# Shaping a nanobody around a helical tyrosine

Let us begin with a tyrosine. It sits on a helix of our target, an HTH domain-containing protein from Eubacterium, and the starting nanobody gathered around it with its framework and all three CDR loops. Every structure and binding effect here was predicted by computation, and none was measured in an experiment.

Here is the target: MSRYNKIHRILDIFYMGLNDKYFSTQELSYKYNVSKKTVSRDINEIRSFLSEYRDIIGNAEIVYDRKKQKYHMVYYDYSVQSHSSTCDE

And here is the starting nanobody: QVKLQESGGGLVQPGGSLRLSCASSVPLSSLSAAGWYRQAPGKQRELVAGIHRDGSLNYADSVKGRFTISRDDAKNTVFLQMNSLTTEDTAVYYCNAFRRLRYLILEYWGQGTQVTVSS

Folding the sequences together gives this model.
């Protein structure tokens, strides 16, 4: 039973978000060999971090894209609010 | 560094079977996981099946009971047995693998093999 520890998973998910990757709980459950519930908790930890640090690092969120059925990070500028129209892999 | 080569794709009628192979340039024991994704035209790439070094399995709900992932460490090969195929299984199938480093998980992809299910 090989498990990745929480710190490594959080860093990896955050890095994927910063690089405009899309990810699902099923895919990360496969990647890290942890339950989908564990992955959901990891994503929520990152969401909490982004919310707390919004005034420092900008208006970033992890959002769920219903068409792709995956999560990704969206980063909004305070001076420009726009929709992301990503439809890539 | 790690090279993955798929084979076994092709044209098959609905209800048919295919077996995909993914040959690895490194021992499978050096990979933390290996598996299969697929991408149909105009769709996102999606996980199909995965197998971890410890034997843990992941399957997409759409393929459970029809597809079986396995590995042969002596041949450095991961297999996907696909039974009861439907036209919705038509896609390019990609082999994927992970290698765990201390702080990162490296991801590797094959070039893909086309599976076409048509009547």
């Amino acid at each position: 039973m090989s498990r990745y520890n929480k710190i490594h998973r959080i860093l990896d998910i955050f890095y994927m978000g910063l690089n405009d990757k899309y990810f699902s709980t099923q895919e990360l459950s496969y990647k890290y060999n942890v339950s989908k519930k564990t992955v959901s908790r990891d994503i929520n930890e990152i969401r909490s971090f982004l919310s707390e640090y919004r005034d420092i690092i900008g208006n970033a969120e992890i959002v769920y894209d219903r068409k792709k059925q995956k999560y990704h990070m969206v980063y909004y500028d305070y001076s420009v609010q726009s929709h992301s129209s990503t439809c890539d892999e | 560094q790690v090279k993955l080569q798929e084979s076994g794709g092709g044209l098959v009628q609905p209800g048919g079977s295919l077996r995909l192979s993914c040959a690895s340039s490194v021992p499978l024991s050096s990979l933390s996981a290996a598996g299969w994704y697929r991408q149909a035209p105009g769709k996102q790439r999606e996980l199909v099946a995965g197998i971890h070094r410890d034997g843990s399995l992941n399957y997409a709900d759409s393929v459970k009971g029809r597809f079986t992932i396995s590995r042969d460490d002596a041949k450095n090969t991961v297999f996907l047995q696909m039974n009861s195929l439907t036209t919705e299984d038509t896609a390019v199938y990609y082999c994927n693998a992970f290698r765990r480093l201390r702080y990162l998980i490296l991801e590797y992809w094959g070039q893909g093999t086309q599976v076409t299910v048509s009547s």

Numbering runs sequentially along each chain, not by an antibody scheme, and our tyrosine is target Y30. Binder Y37, L47, H52, N58 and F98 lay against it, while N96 and the backbone of G35 hydrogen-bonded to it. CDR3 also reached target Y4, near the N-terminus.

A script chose the changes, all in the binder. Each mutant was built from, and compared with, the best design so far.

## 1. G35Y + N58R + R102S

G35Y + N58R + R102S was predicted to bind far worse, so the starting design stayed. Binder G35 and N58 had both met target Y30, while R102 had no consistent partner. The mutant could not be placed reliably. A ring replacing glycine may have crowded Y30, but we cannot separate the three changes.

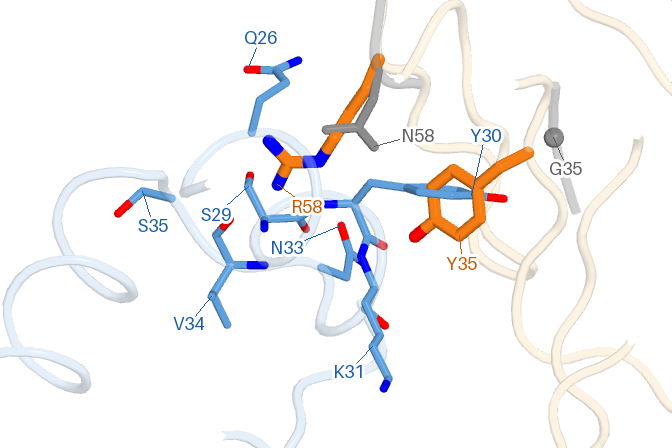
N58R and G35Y laid onto the earlier pose near target Q26, Y30 and K31, with old side chains gray, new ones orange and target residues blue. Throughout, dashed lines are the polar contacts of just the one model drawn; some don't hold up in repeat predictions, and the text doesn't count them.

## 2. Y103D

Y103D was predicted to bind better and became the best design so far. In CDR3, the tyrosine had only grazed target H8. The aspartate rested against H8 and hydrogen-bonded through its backbone to target Y4, while binder R100 gained a bond to the backbone of target R3. A small, acidic side chain plausibly suited this basic stretch.

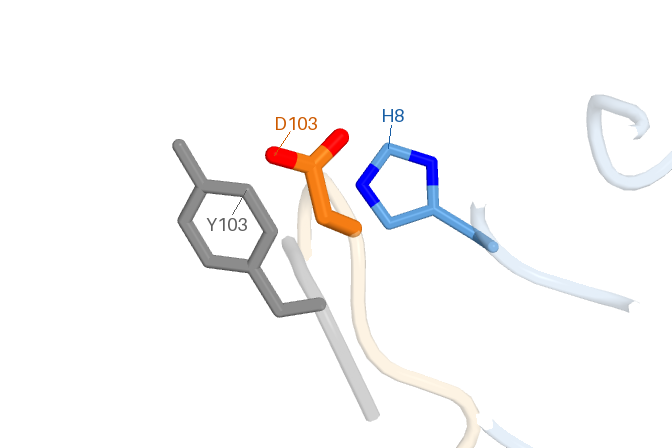
Y103D beside target H8.

## 3. H52N + L104S

Predicted binding was better with H52N + L104S, and both changes were carried forward. In CDR2, asparagine kept histidine's hydrogen bond to the target Y30 backbone and its contact with target N33, but gave up packing against Y30, as did binder Y37. Position 104 skimmed target Y4 before and after. These contacts do not explain the gain.

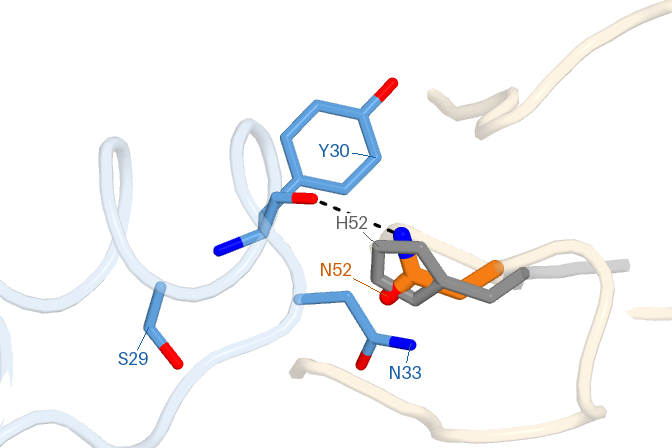
H52N among target S29, Y30 and N33.

## 4. A33I + R102D

A33I + R102D was predicted to bind far worse and was dropped. In CDR1, A33 had sat against target Y30, and in CDR3, R102 had brushed target R3. Neither replacement held a contact, and the nanobody adopted a different pose. Perhaps a branched side chain was too bulky so close to Y30.

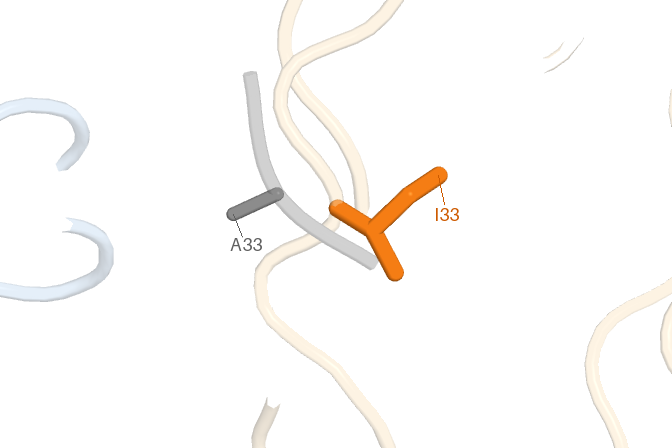
A33I, with the old binder laid onto the new pose and no target residue close enough to draw.

## 5. L57P + F98H + S104L

For L57P + F98H + S104L, the prediction was far worse binding, and nothing was kept. H98 preserved phenylalanine's contacts with target Y30 and K31 and added a hydrogen bond to N33. Binder L104 reached target M1 and R3. In CDR2, however, N52 and D54 lost their hydrogen bonds to the target. Position 57 had no lasting contact either way, but proline may have distorted that loop.

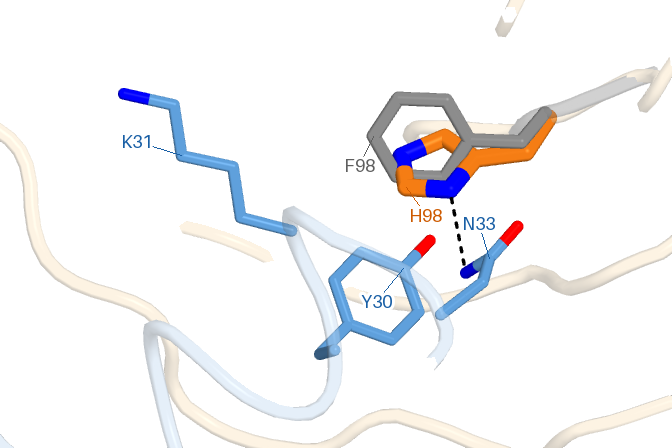
F98H near target Y30, K31 and N33, with the old binder laid onto the new pose.

## 6. A33G + F98H + R100V

A33G + F98H + R100V was predicted to bind far better and became the best design so far. Where R100 had leaned on target Y4, valine nestled among R3, Y4, Y32 and N33. Binder H98 kept the packing against target Y30 and K31 and added a hydrogen bond to the Y30 backbone, while G33 eased off Y30. In the framework, Q44 bonded to the target Y22 backbone and E46 formed a salt bridge with target K70, although CDR2 shed some contacts.

A compact, uncharged valine may have suited this basic patch better than arginine. Notice, though, that F98H also appeared in mutant 5, with the opposite outcome. The credit belongs to the combination.

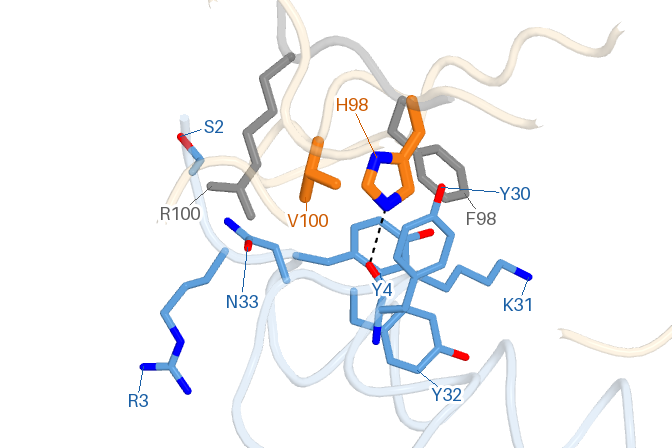
R100V and F98H near target R3, Y4 and Y30 to N33, with the old binder laid onto the new pose.

## 7. A34G + I51L

A34G + I51L was predicted to bind far worse and was set aside. Both positions made only glancing contact with target Y30, before and after. Elsewhere, binder N52 lost its bond to the Y30 backbone, H98 left target K31, and V100 left target R3. The original residues may have supported the loops from behind.

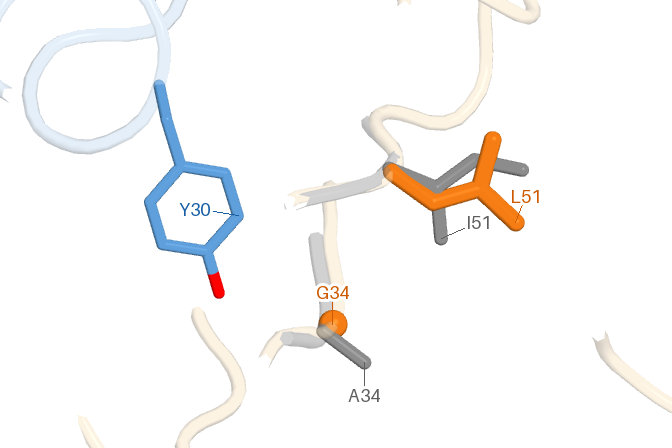
A34G and I51L near target Y30.

## 8. L101G + D103Y

With L101G + D103Y, predicted binding was far worse, and mutant 6 stayed. Position 101 only skimmed the target's N-terminal stretch in either form. Tyrosine at 103 still met target H8 but lacked aspartate's hydrogen bond to N5. The pose shifted, and binder E46 lost its salt bridge. That agrees with mutant 2, although glycine may also have loosened CDR3.

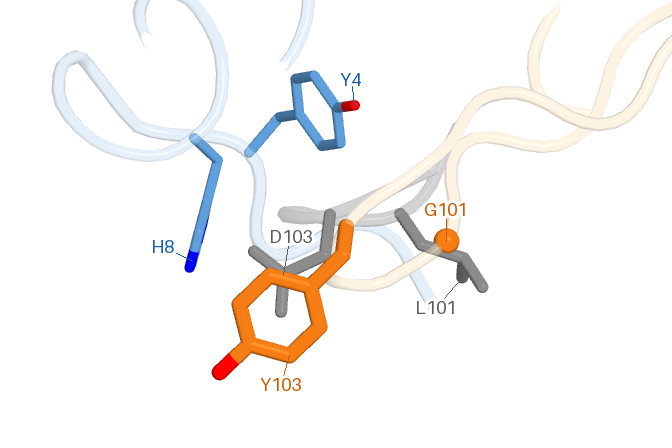
D103Y and L101G near target Y4 and H8, with the old binder laid onto the new pose.

## 9. G35L + R102S + I105F

G35L + R102S + I105F was predicted to bind far worse and was discarded. Beforehand, the G35 backbone had bonded to target Y30, the R102 backbone had bonded to target N5, and I105 had lain against target Y4, K31 and Y32. No dependable pose emerged afterward. Crowding at 35 is again a suspect, though mutant 1 also shared R102S.

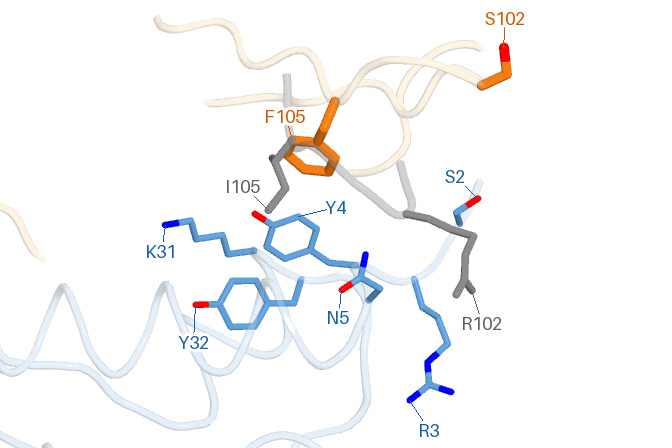
I105F and R102S laid onto the earlier pose near target Y4, N5, K31 and Y32.

## 10. L31F + S32G + N52D

Far worse binding was predicted for L31F + S32G + N52D, which was not kept. Binder L31 and S32 had no regular partners, whereas N52 had hydrogen-bonded to target N33 and the Y30 backbone. The mutant's placement was uncertain. Aspartate cannot donate a hydrogen bond as asparagine does, which offers one possible reason.

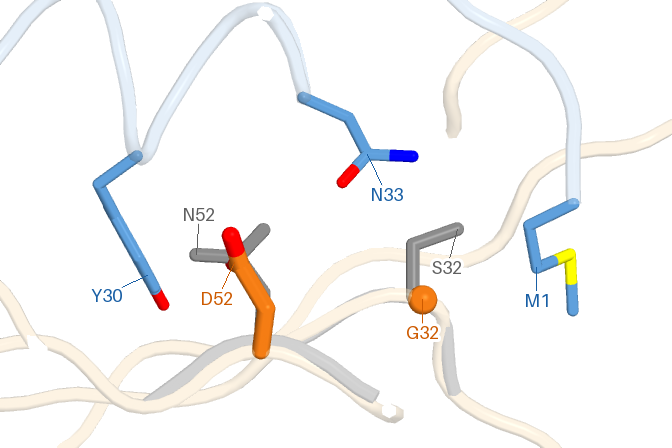
N52D and S32G laid onto the earlier pose near target M1, Y30 and N33.

## 11. G50T + Y59L + S104D

G50T + Y59L + S104D was predicted to bind far worse and went no further. The original residues had lightly touched target Y30, Q26 and Y4, respectively, and the mutant gave no trustworthy pose. Such slight contacts explain little, but glycine at 50 may have been leaving room for Y30.

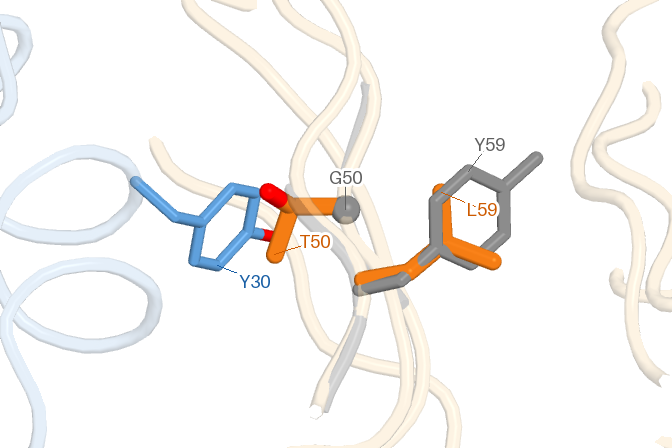
G50T and Y59L laid onto the earlier pose near target Y30.

## 12. I51Y + N58L + R102P

I51Y + N58L + R102P was predicted to bind worse, so mutant 6 remained. Position 51 still just grazed target Y30. Leucine at 58 spread across target Q26, S29, Y30 and K36 but lost asparagine's hydrogen bond to K36. Proline at 102, which has no backbone NH, lost the bonds to target N5. Wider packing apparently did not make up for those losses.

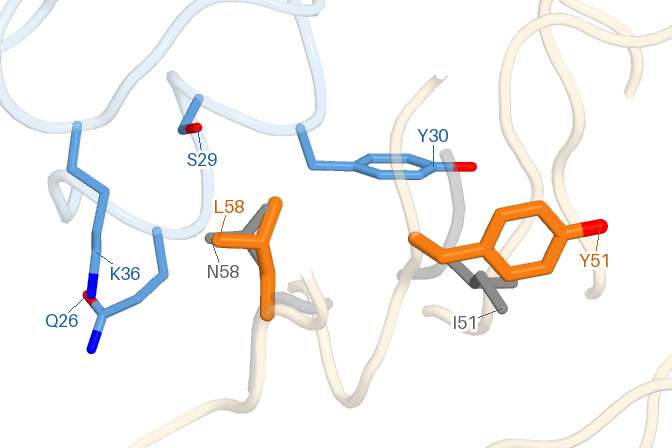
N58L and I51Y near target Q26, S29, Y30 and K36.

## 13. S32K + G35R + N58Y

The prediction for S32K + G35R + N58Y was far worse binding, and it was dropped. S32 had held no contact, G35 had bonded to target Y30, and N58 had met target Q26 and K36. The mutant had no reliable placement. Aromatic, aliphatic and now charged replacements at 35 had fared alike, suggesting a lack of space, though none was tried alone.

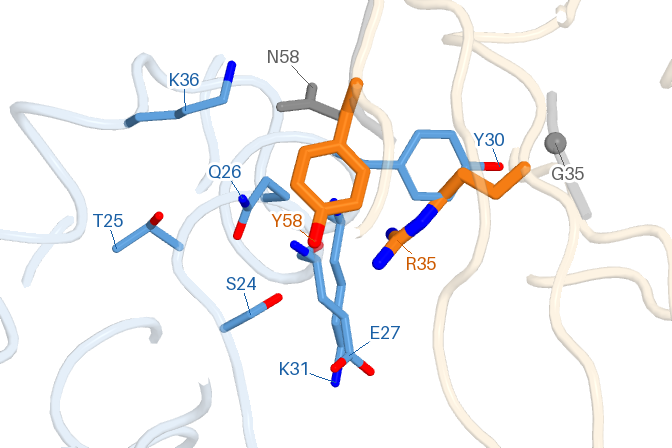
G35R and N58Y laid onto the earlier pose near target Q26, E27, Y30 and K36.

## 14. R102S + S104Y + I105L

R102S + S104Y + I105L was predicted to bind worse and was not adopted. S102 lost the bonds to target N5, while Y104 reached target M1 and R3. Leucine at 105 kept target Y4 and formed a backbone bond with S2, but let go of K31 and Y32. CDR3 seems to have traded contacts near the helix for less useful ones at the target's N-terminus.

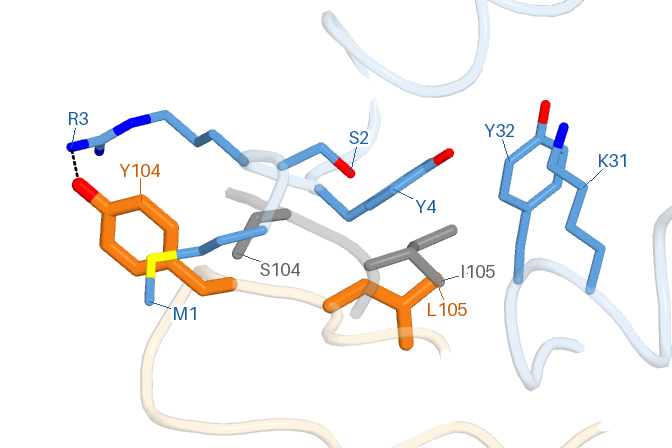
I105L and S104Y near target M1 to Y4, K31 and Y32.

## 15. S104P + I105V

Predicted binding was far worse for S104P + I105V, and neither change survived. Position 104 went from brushing target Y4 to brushing R3. Valine, just one carbon smaller, held none of isoleucine's contacts with target Y4, K31 and Y32. Its shorter reach, a loop bent by proline, or both could have been responsible.

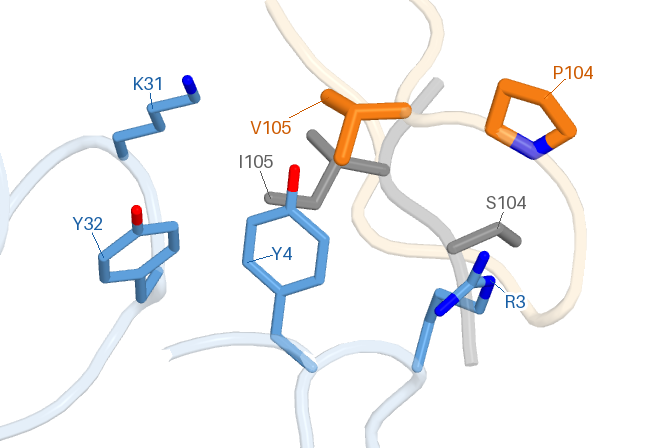
I105V and S104P near target R3, Y4, K31 and Y32.

## 16. L31I + A97I + D103Y

L31I + A97I + D103Y was predicted to bind far worse and was set aside. Binder position 31 stayed out of contact, and 97 lost its faint touch on target Y30. As in mutant 8, Y103 met target H8 without bonding to N5, and the salt bridge to target K70 disappeared. That again pointed to a preference for aspartate.

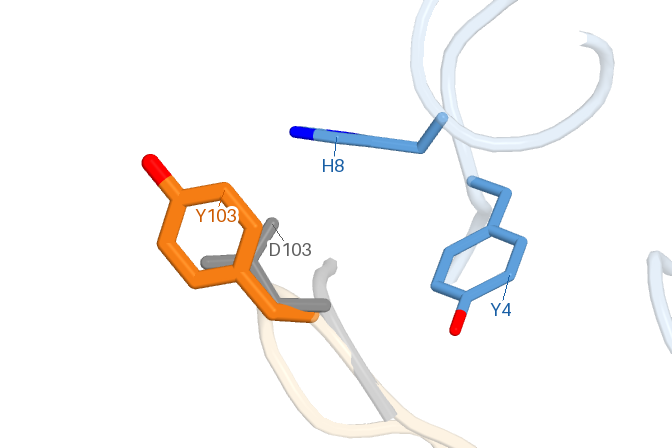
D103Y near target Y4 and H8, with the old binder laid onto the new pose.

## 17. G33S + G50D

For G33S + G50D, binding was predicted to be far worse, and both glycines stayed. Each had sat just within reach of target Y30, and without them no convincing pose appeared. Added bulk, or a charge buried beside the ring, could account for that.

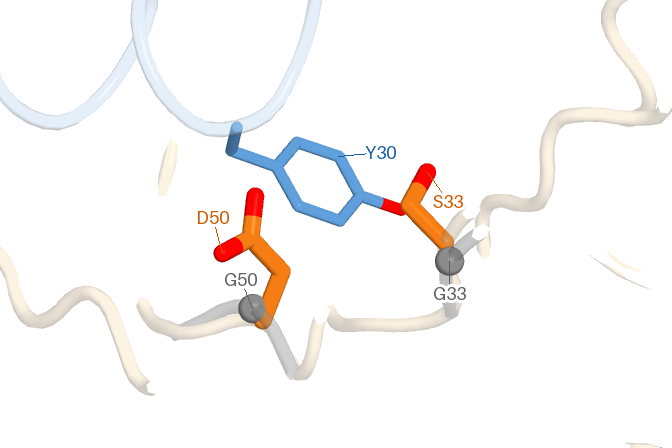
G50D and G33S laid onto the earlier pose near target Y30.

## 18. H98Y

H98Y alone was predicted to bind far worse and was rejected. Histidine had rested against target Y30 and K31 and bonded to the Y30 backbone, whereas the mutant could not be placed with confidence. Phenylalanine had fitted here in earlier designs, so tyrosine's extra hydroxyl, or tighter surroundings after mutant 6, may have been the obstacle.

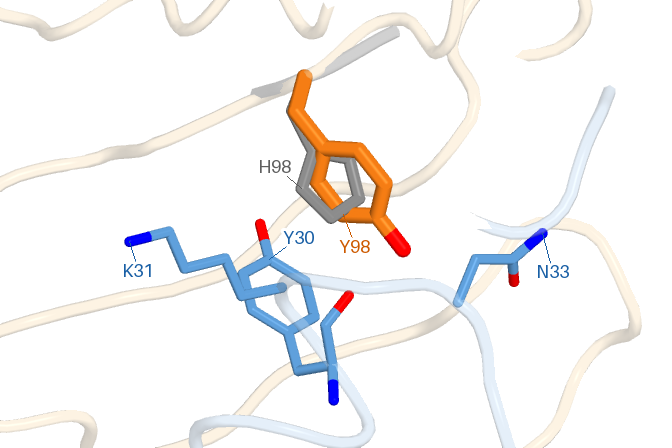
H98Y laid onto the earlier pose near target Y30, K31 and N33.

## What this target wants from a binder

The best design overall was mutant 6, carrying A33G + H52N + F98H + R100V + Y103D + L104S. It was predicted to bind far better than the start, with a confidently modelled interface.

Here is its sequence: QVKLQESGGGLVQPGGSLRLSCASSVPLSSLSGAGWYRQAPGKQRELVAGINRDGSLNYADSVKGRFTISRDDAKNTVFLQMNSLTTEDTAVYYCNAHRVLRDSILEYWGQGTQVTVSS

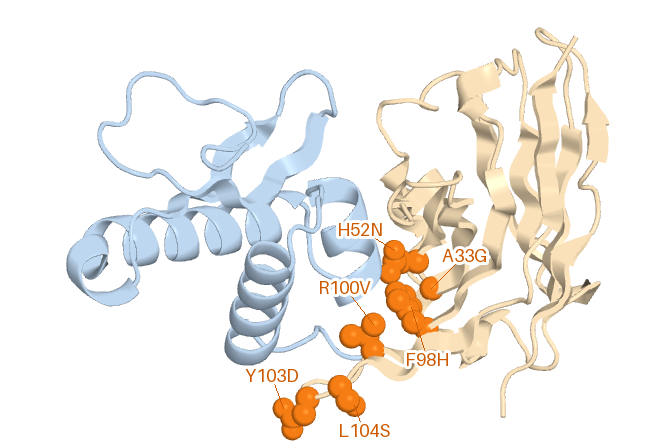
The whole final complex, with the target pale blue, the binder pale orange and side chains that differ from the start as orange spheres.

So we return to target Y30. The predictions favor a snug cradle for it, with binder Y37 and L47 supplying hydrophobic surface and N52, N96 and H98 supplying compact polar groups for hydrogen bonds. They also favor glycine at binder positions 33, 35 and 50, probably to leave room, although that evidence came from combined changes.

In CDR3, they favor branched hydrophobic residues, V100 and I105, against target Y4 and Y32, a backbone at 102 able to bond with target N5, and aspartate at 103 beside target N5 and H8. Polar contacts complete the edge, with binder Q44 reaching the backbone of target D20 and Y22, N58 reaching target K36, and acidic E46 pairing with target K70.

The clearest things to avoid are tyrosine at 98 and at 103, each isolated by a single change. More tentatively, the predictions disfavor aspartate at 52, proline at 57, 102 or 104, replacing I105, and adding bulk where the glycines make way for target Y30.